Reading side-chain swaps in a minibinder for a helix-turn-helix protein

The target, a helix-turn-helix protein from Actinomycetes (possibly one domain of it): MADEPSIADVVLHPVRLRIVQQLGGRSLTTAQLRAALPDVTQATLYRHVATLVDAGILTVVEERRVRGAVERTLALGDRMAHVDREELRRVDASQLRTAFLTFLGEVAADFDRFVAGDPGLRDYSGFARTALYVDAEDLARIQAGLAELLSPFFAPRGERRRVMLATVLTPDTDPAADTDPAVDTADRRTPDPEV

The starting 78-residue minibinder: NEEYIERLRELAKEMIALYQKVGKNGNKYTPEDLEEHQRLMKEIVETLKKLASSGNVTLDDVRISWWLQGVISGSPSF

Predicted structure:
């Protein structure tokens, strides 16, 4: 039987993921949300918002009536904190691919706007790929270290420039990374990489 | 490690509540709201450090803790 959708099933839709990302750390009215997602029709946007509210992923923090129309102010809901390990384990490859491509699209859009603008800002820009050799404990240390390092910079402070930092961790599944070539020539055993 | 994950859930829920409160005020943080945000971030960092040093952290622990940190930052993480 088709189960109730997990929180990940609901969030990992391309439009719904973009909506959730707009509401991190703030609230928006439905009009503001439409302005932030101009490529989404009003009917489509309101349907996805309703789905997110019904699932508890968003909540209405305020309603106001203006000449027969209801203006709602939306924020993240408590359900976002109640995701369990089992729900995360059920994310399938198609959902994960969709989420990652949505994320990359936002990064690319940010970069395109930056490049079209002031050349003096290029000193705030950079990108690189770096190999790390880690187990689960190392990843937890990296997570904690990033949170500690970055936490003083999350709030706006005076005339500091807002910079978007995007991070990606992708396990390396290249066969050359997980076996010794000399051992691999006669016996095709592929160790399961740890990540 | 379940105790650290549950602590992170509690902290994420408190941060969500703070964002909802601030949202009712047009996204304007009072000095008290900024202090609360800083307190919650400090407790989140300390909890993440305890998880990292527990000696038995699993990839499932990292995955759920990363999700909860993402909720706080508005960017769900997988």
């Amino acid at each position: 039987m088709a189960d109730e959708p997990s929180i990940a099933d609901v969030v990992l839709h391309p439009v719904r993921l973009r909506i959730v990302q707009q509401l991190g750390g703030r609230s928006l009215t439905t009009a503001q949300l439409r302005a932030a997602l101009p490529d989404v029709t009003q009917a489509t946007l309101y349907r996805h918002v309703a789905t997110l509210v019904d699932a508890g992923i968003l909540t209405v923090v305020e309603e106001r009536r203006v000449r027969g129309a209801v203006e709602r102010t939306l924020a993240l809901g408590d359900r976002m904190a109640h995701v369990d390990r089992e729900e995360l384990r059920r994310v399938d490859a198609s959902q994960l691919r969709t989420a990652f491509l949505t994320f990359l699209g936002e990064v690319a859009a940010d970069f395109d706007r930056f490049v079209a603008g002031d050349p003096g800002l290029r000193d705030y820009s950079g990108f690189a790929r770096t190999a790390l050799y880690v187990d689960a404990e190392d990843l937890a240390r990296i997570q904690a270290g990033l949170a500690e390092l970055l936490s003083p910079f999350f709030a706006p402070r005076g005339e500091r420039r807002r910079v978007m930092l995007a991070t990606v961790l992708t396990p390396d599944t290249d066969p050359a990374a997980d076996t010794d070539p000399a051992v691999d020539t006669a016996d095709r055993r592929t160790p399961d990489p740890e990540v | 490690n379940e105790e650290y994950i549950e602590r992170l859930r509690e902290l994420a829920k408190e941060m969500i509540a703070l964002y909802q409160k601030v949202g009712k005020n047009g996204n304007k943080y009072t000095p008290e709201d900024l202090e609360e945000h800083q307190r919650l971030m400090k407790e989140i960092v300390e909890t993440l450090k305890k998880l990292a040093s527990s000696g038995n952290v699993t990839l499932d622990d990292v995955r759920i803790s990363w999700w909860l940190q993402g909720v706080i930052s508005g960017s769900p993480s997988f």

The target site includes a stretch from M80 to R89, a helix carrying A140, Q143 and A147, and a nonpolar patch around V11 and V20. The binder meets it with three helices and their loops. Every structure here is a prediction and every outcome is inferred from one, with nothing measured.

Each design is compared with the reference, the best so far, initially the starting sequence. Residues belong to the binder unless marked as the target's.

1. Q: What does D60E do in helix 3? A: The modelled interaction gets stronger. D60 forms a salt bridge with target R89 and rests against target R85, whereas E60 bridges to both. Glutamate's extra methylene probably lets the same charge reach both arginines. This design becomes the reference.

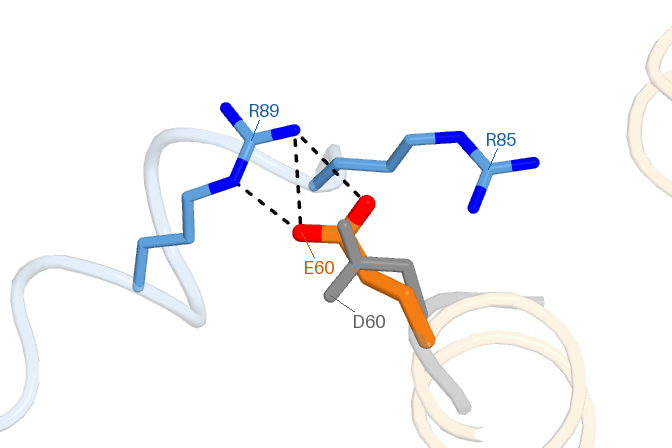
D60E beside target R85 and R89, with the old side chain gray, the new one orange and target residues blue. Throughout, dashed lines are the polar contacts of just the one model drawn; the text follows the consensus of the predictions, so the two can differ.

2. Q: How does R63I+S73W+G74Y, in and just after helix 3, fare? A: The calculation disfavors it. W73 adds contact with target A147, and Y74 hydrogen-bonds to target G24 and R162. However, I63 lacks the arginine's hydrogen bond to the backbone of target L88, and R9 loses target A81. The losses may outweigh the gains, but no single swap can be blamed.

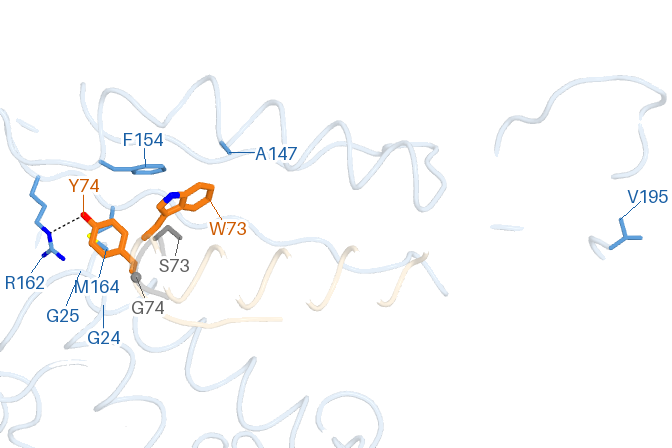
S73W and G74Y near target G24, A147, F154, R162 and M164.

3. Q: What follows from E2L, at the start of helix 1? A: The modelled interface deteriorates. E2 forms a salt bridge with target R85, while L2 finds no lasting partner. Losing that charge pair is the likely cost, although Y29 and H37 also lose contacts around target F154 to P156.

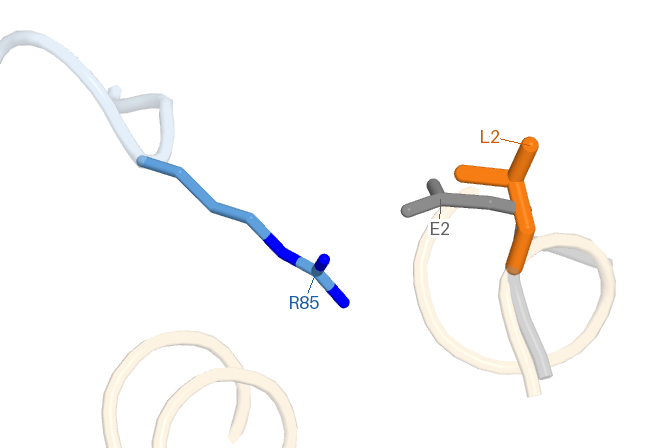
E2L and target R85.

4. Q: What about A52F in helix 2? A: The modelled interaction gets much weaker. A52 sits against target A140 and R141. The ring touches target A140, Q143 and A144 instead, and L48 loses target Q143. The helices probably lie too close here for such a bulky group.

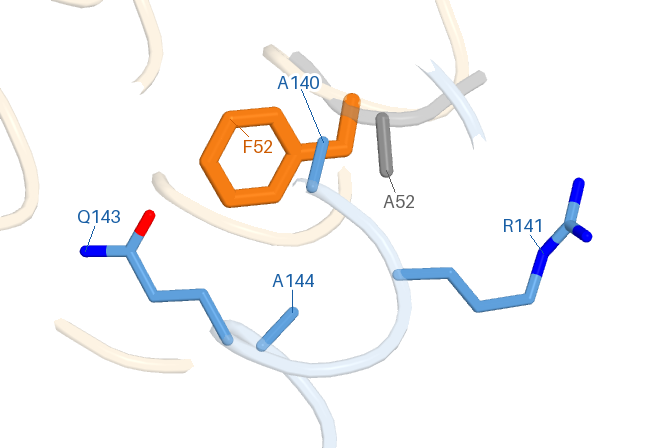
A52F with target A140, R141, Q143 and A144.

5. Q: How does Q69Y in helix 3 compare? A: The modelled interface is about as good as before. Q69 hydrogen-bonds to target Q143, whereas Y69 lies against target A147 and F154. Nonpolar contact seems to compensate for the lost bond. The reference keeps Q69.

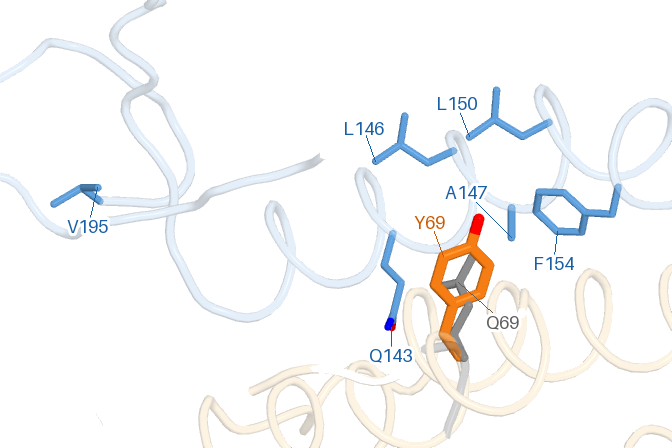
Q69Y near target Q143, A147 and F154.

6. Q: What happens with V71P, late in helix 3? A: It is strongly disfavored by the calculation. V71 touches target M80, but the variant cannot be placed reliably, so its contacts are unknown. Proline lacks the backbone NH that a helix needs and may distort this segment.

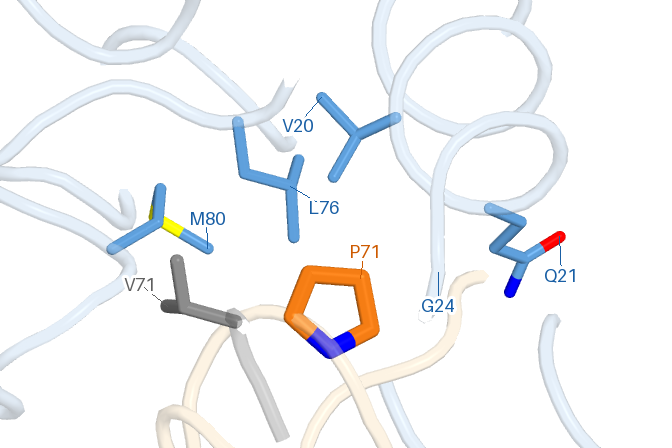
V71P near target V20, Q21 and M80.

7. Q: Where does S65Q in helix 3 lead? A: It is predicted to destabilize the complex. S65 hydrogen-bonds to target Q143 through both backbone and side chain. Q65 retains only the side-chain bond, and L48 loses its contact with the same target residue. The longer side chain may crowd a close fit.

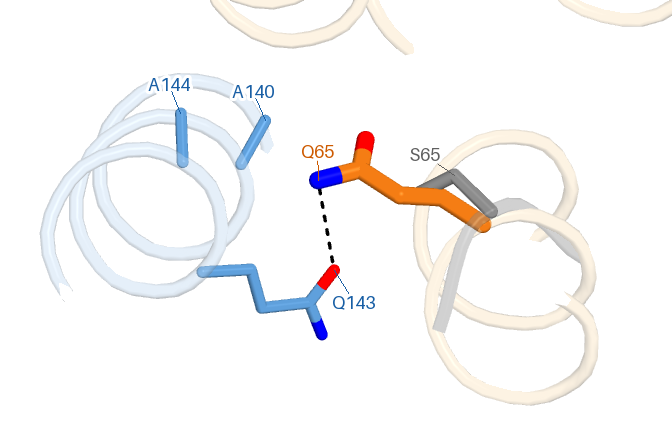
S65Q with target A140, Q143 and A144.

8. Q: What is the effect of D61L in helix 3? A: The modelled interface deteriorates sharply. Leucine touches target R85 but cannot replace the aspartate's salt bridge. The binder shifts, and E2 loses its own bridge to that arginine. D61 thus appears to help hold the whole arrangement in place.

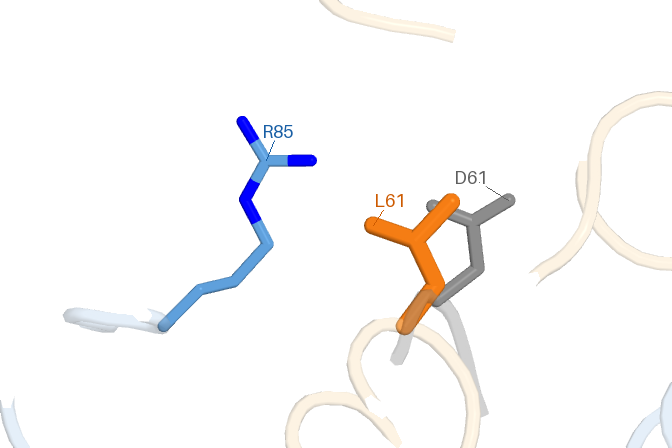
D61L beside target R85.

9. Q: How does I64V in helix 3 turn out? A: The modelled interaction gets weaker. I64 touches target V83, D84 and L88. Valine keeps target L88 and picks up R85 but loses the other two, while E60 loses its bridge to target R85. One carbon fewer apparently leaves this spot underfilled.

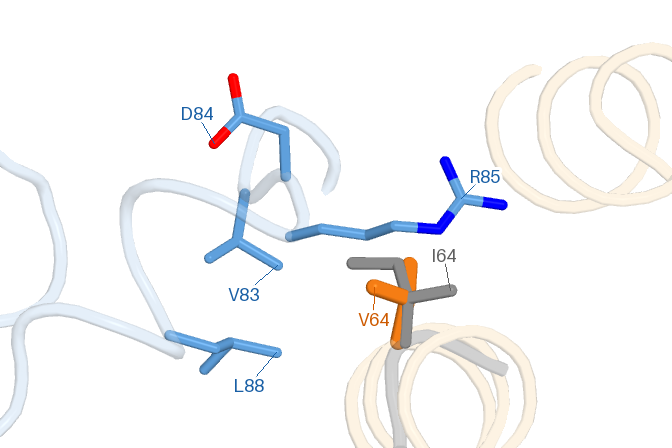
I64V among target V83, D84, R85 and L88.

10. Q: What comes of Y19S+L34F+R63Y, spread over all three helices? A: The set is predicted to destabilize the complex. F34 makes fuller contact than leucine, with target A155 and R157. But S19 only grazes target G25, where tyrosine rested, and Y63 loses the hydrogen bond to target L88. Either loss could contribute.

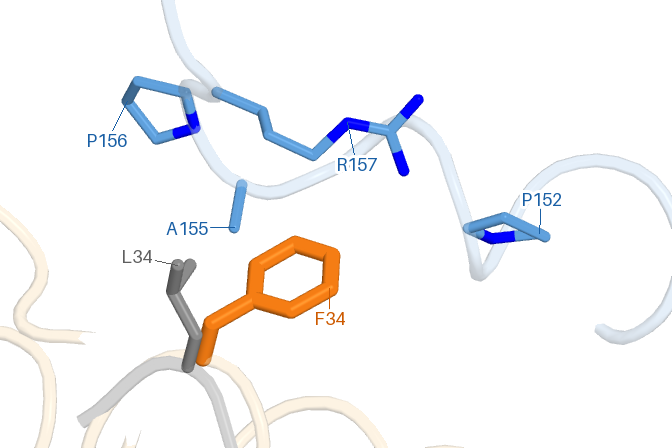
L34F near target A155, P156 and R157.

11. Q: And L34I+E60M+F78V, in helix 2, helix 3 and the tail? A: The calculation disfavors it heavily. No dependable placement of the binder emerges. The swaps remove the charge that pairs with target R85 and R89 and the ring that meets target L12, L88 and V91. Both are plausible costs, but they cannot be separated from each other or from L34I.

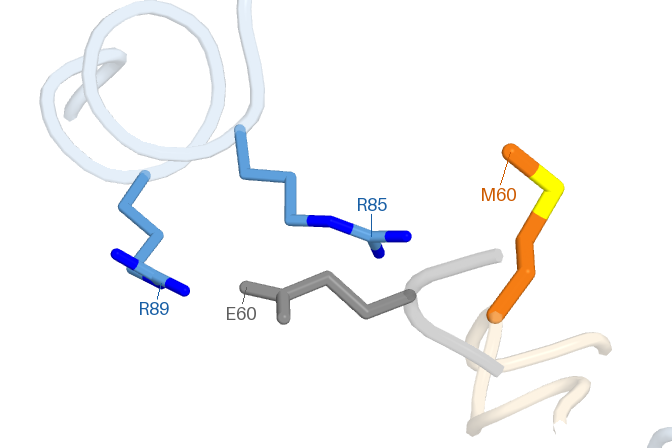
E60M, overlaid on the reference pose, with target R85 and R89.

12. Q: What does F78Y do at the last residue? A: The predicted stability of the complex is essentially unchanged. Tyrosine keeps contact with target L12 while losing target L88 and V91, suggesting some latitude in how this ring sits. The reference keeps F78.

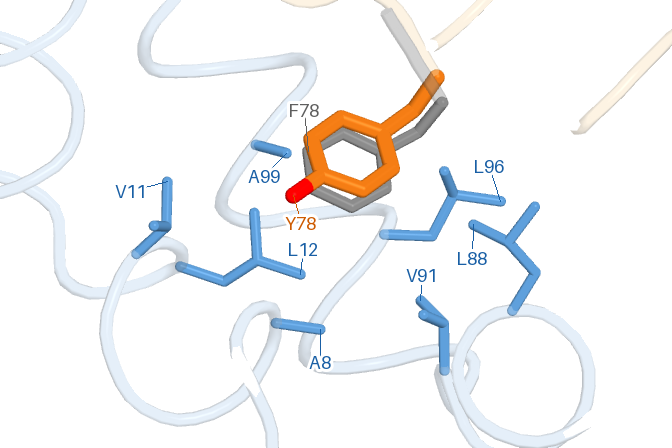
F78Y near target L12, L88 and V91.

13. Q: How does E14Q+I44A+P76L, in helix 1, helix 2 and the tail, fare? A: The modelled interface improves. Positions 14 and 44 have no persistent target contact before or after. P76 touches target V20 and M80, while leucine spreads across target V11, L17, V20 and Q21. Covering this mostly nonpolar patch is the likeliest explanation, though the swap is not tested alone. All three swaps enter the reference.

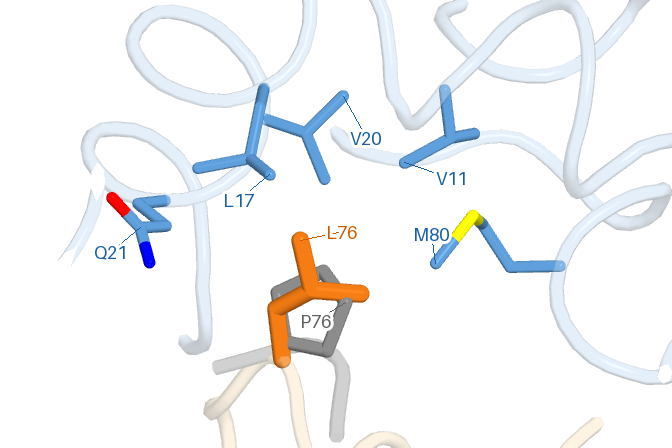
P76L among target V11, L17, V20, Q21 and M80.

14. Q: What results from E2K+Q20L+L76H, in helix 1 and the tail? A: The modelled interaction gets weaker. K2 cannot pair with target R85. L20 keeps target V61 but loses target T59 and the hydrogen bond to the backbone of target L76. The binder's more polar H76 retains only target V20. Each swap gives something up, and their shares are unknown.

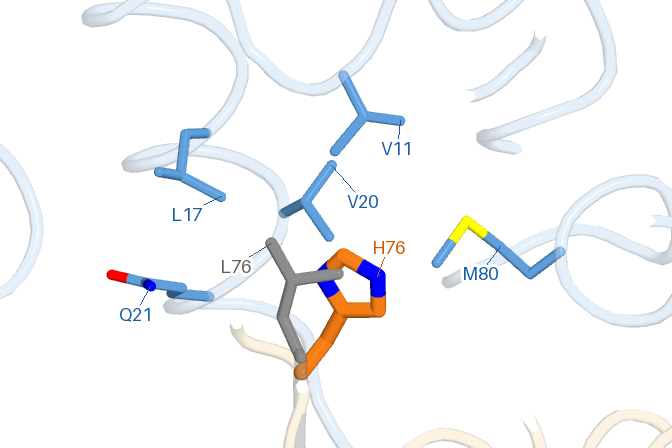
L76H with target V11, L17, V20 and Q21.

15. Q: What about K13R in helix 1? A: The calculation has no real preference. Lysine brushes target A81 and H82, and arginine brushes target D78 and A81. Both are positive and only lightly engaged, which may explain the tie. K13 stays.

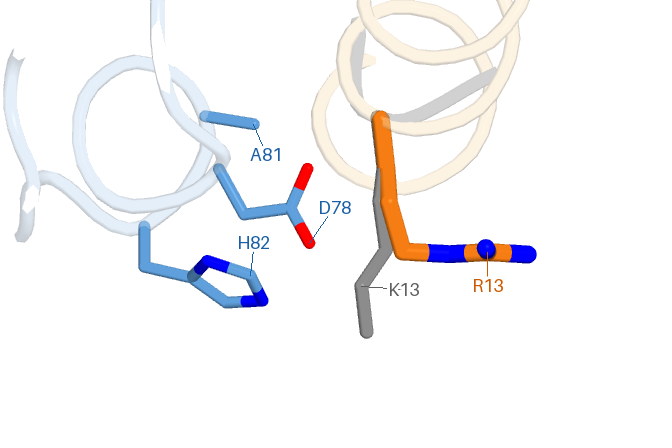
K13R near target D78, A81 and H82.

16. Q: What happens with L34D+E60I+I64Y, in helices 2 and 3? A: It is predicted to destabilize the complex severely, and the binder's position becomes uncertain. The swaps add a charge near target A155 and P156, remove the acid facing target R85 and R89, and put a large ring where isoleucine fits against target V83 and L88. Any of these might contribute.

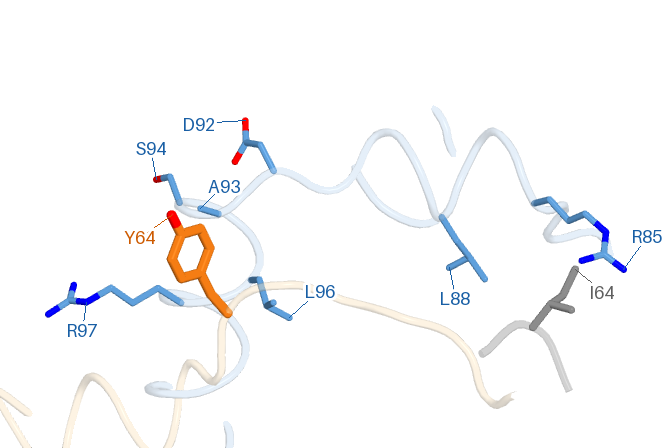
I64Y, overlaid on the reference pose, near target R85 and L88.

17. Q: How does E60N in helix 3 compare? A: The modelled interface deteriorates. Asparagine hydrogen-bonds to target R85, but the glutamate's salt bridges to target R85 and R89 are gone. Together with the aspartate comparison, this suggests that both charge and reach matter. E60 stays.

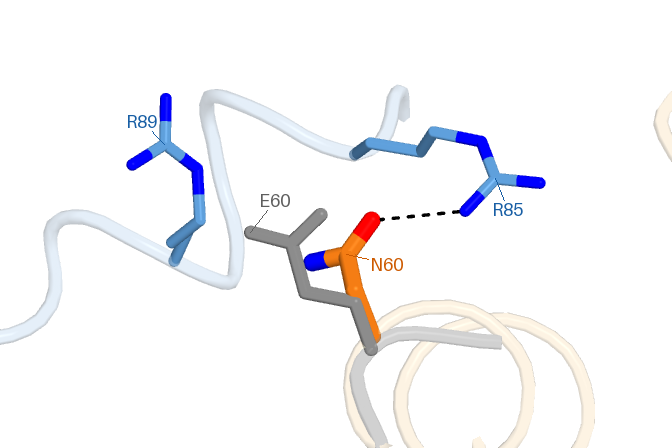
E60N beside target R85 and R89.

The best design overall is design 13, carrying E14Q+I44A+D60E+P76L. The calculation favors it by a wide margin over the start, and its interface is predicted with confidence.

Its sequence: NEEYIERLRELAKQMIALYQKVGKNGNKYTPEDLEEHQRLMKEAVETLKKLASSGNVTLEDVRISWWLQGVISGSLSF

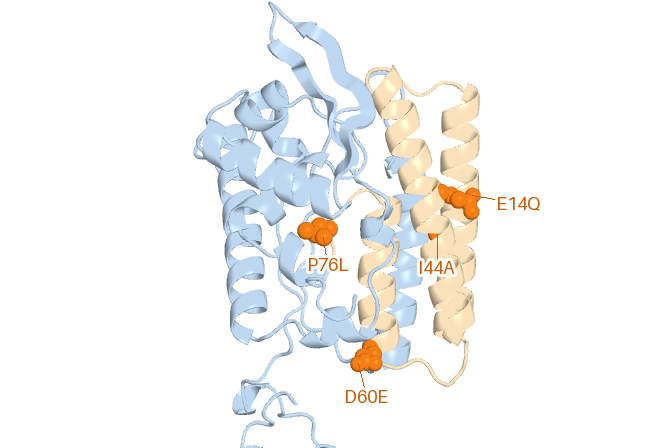
The final complex, with the target pale blue, the binder pale orange and side chains that differ from the start as orange spheres.

What does this target want from a binder? The predictions favor acids facing target R85 and R89: glutamate at binder positions 2 and 60, and aspartate at 61. They favor small side chains, A52 and S65, against the target helix around A140 and Q143. Nonpolar contact is best supplied by I64 against target V83 and L88, V71 against target M80 and, on less direct evidence, L76 on the patch around target V20.

There is some freedom at binder positions 13 (lysine or arginine), 69 (glutamine or tyrosine) and 78 (phenylalanine or tyrosine). The predictions argue against neutralizing the acids, adding bulk at 52 or 65, shortening I64, or putting proline at 71.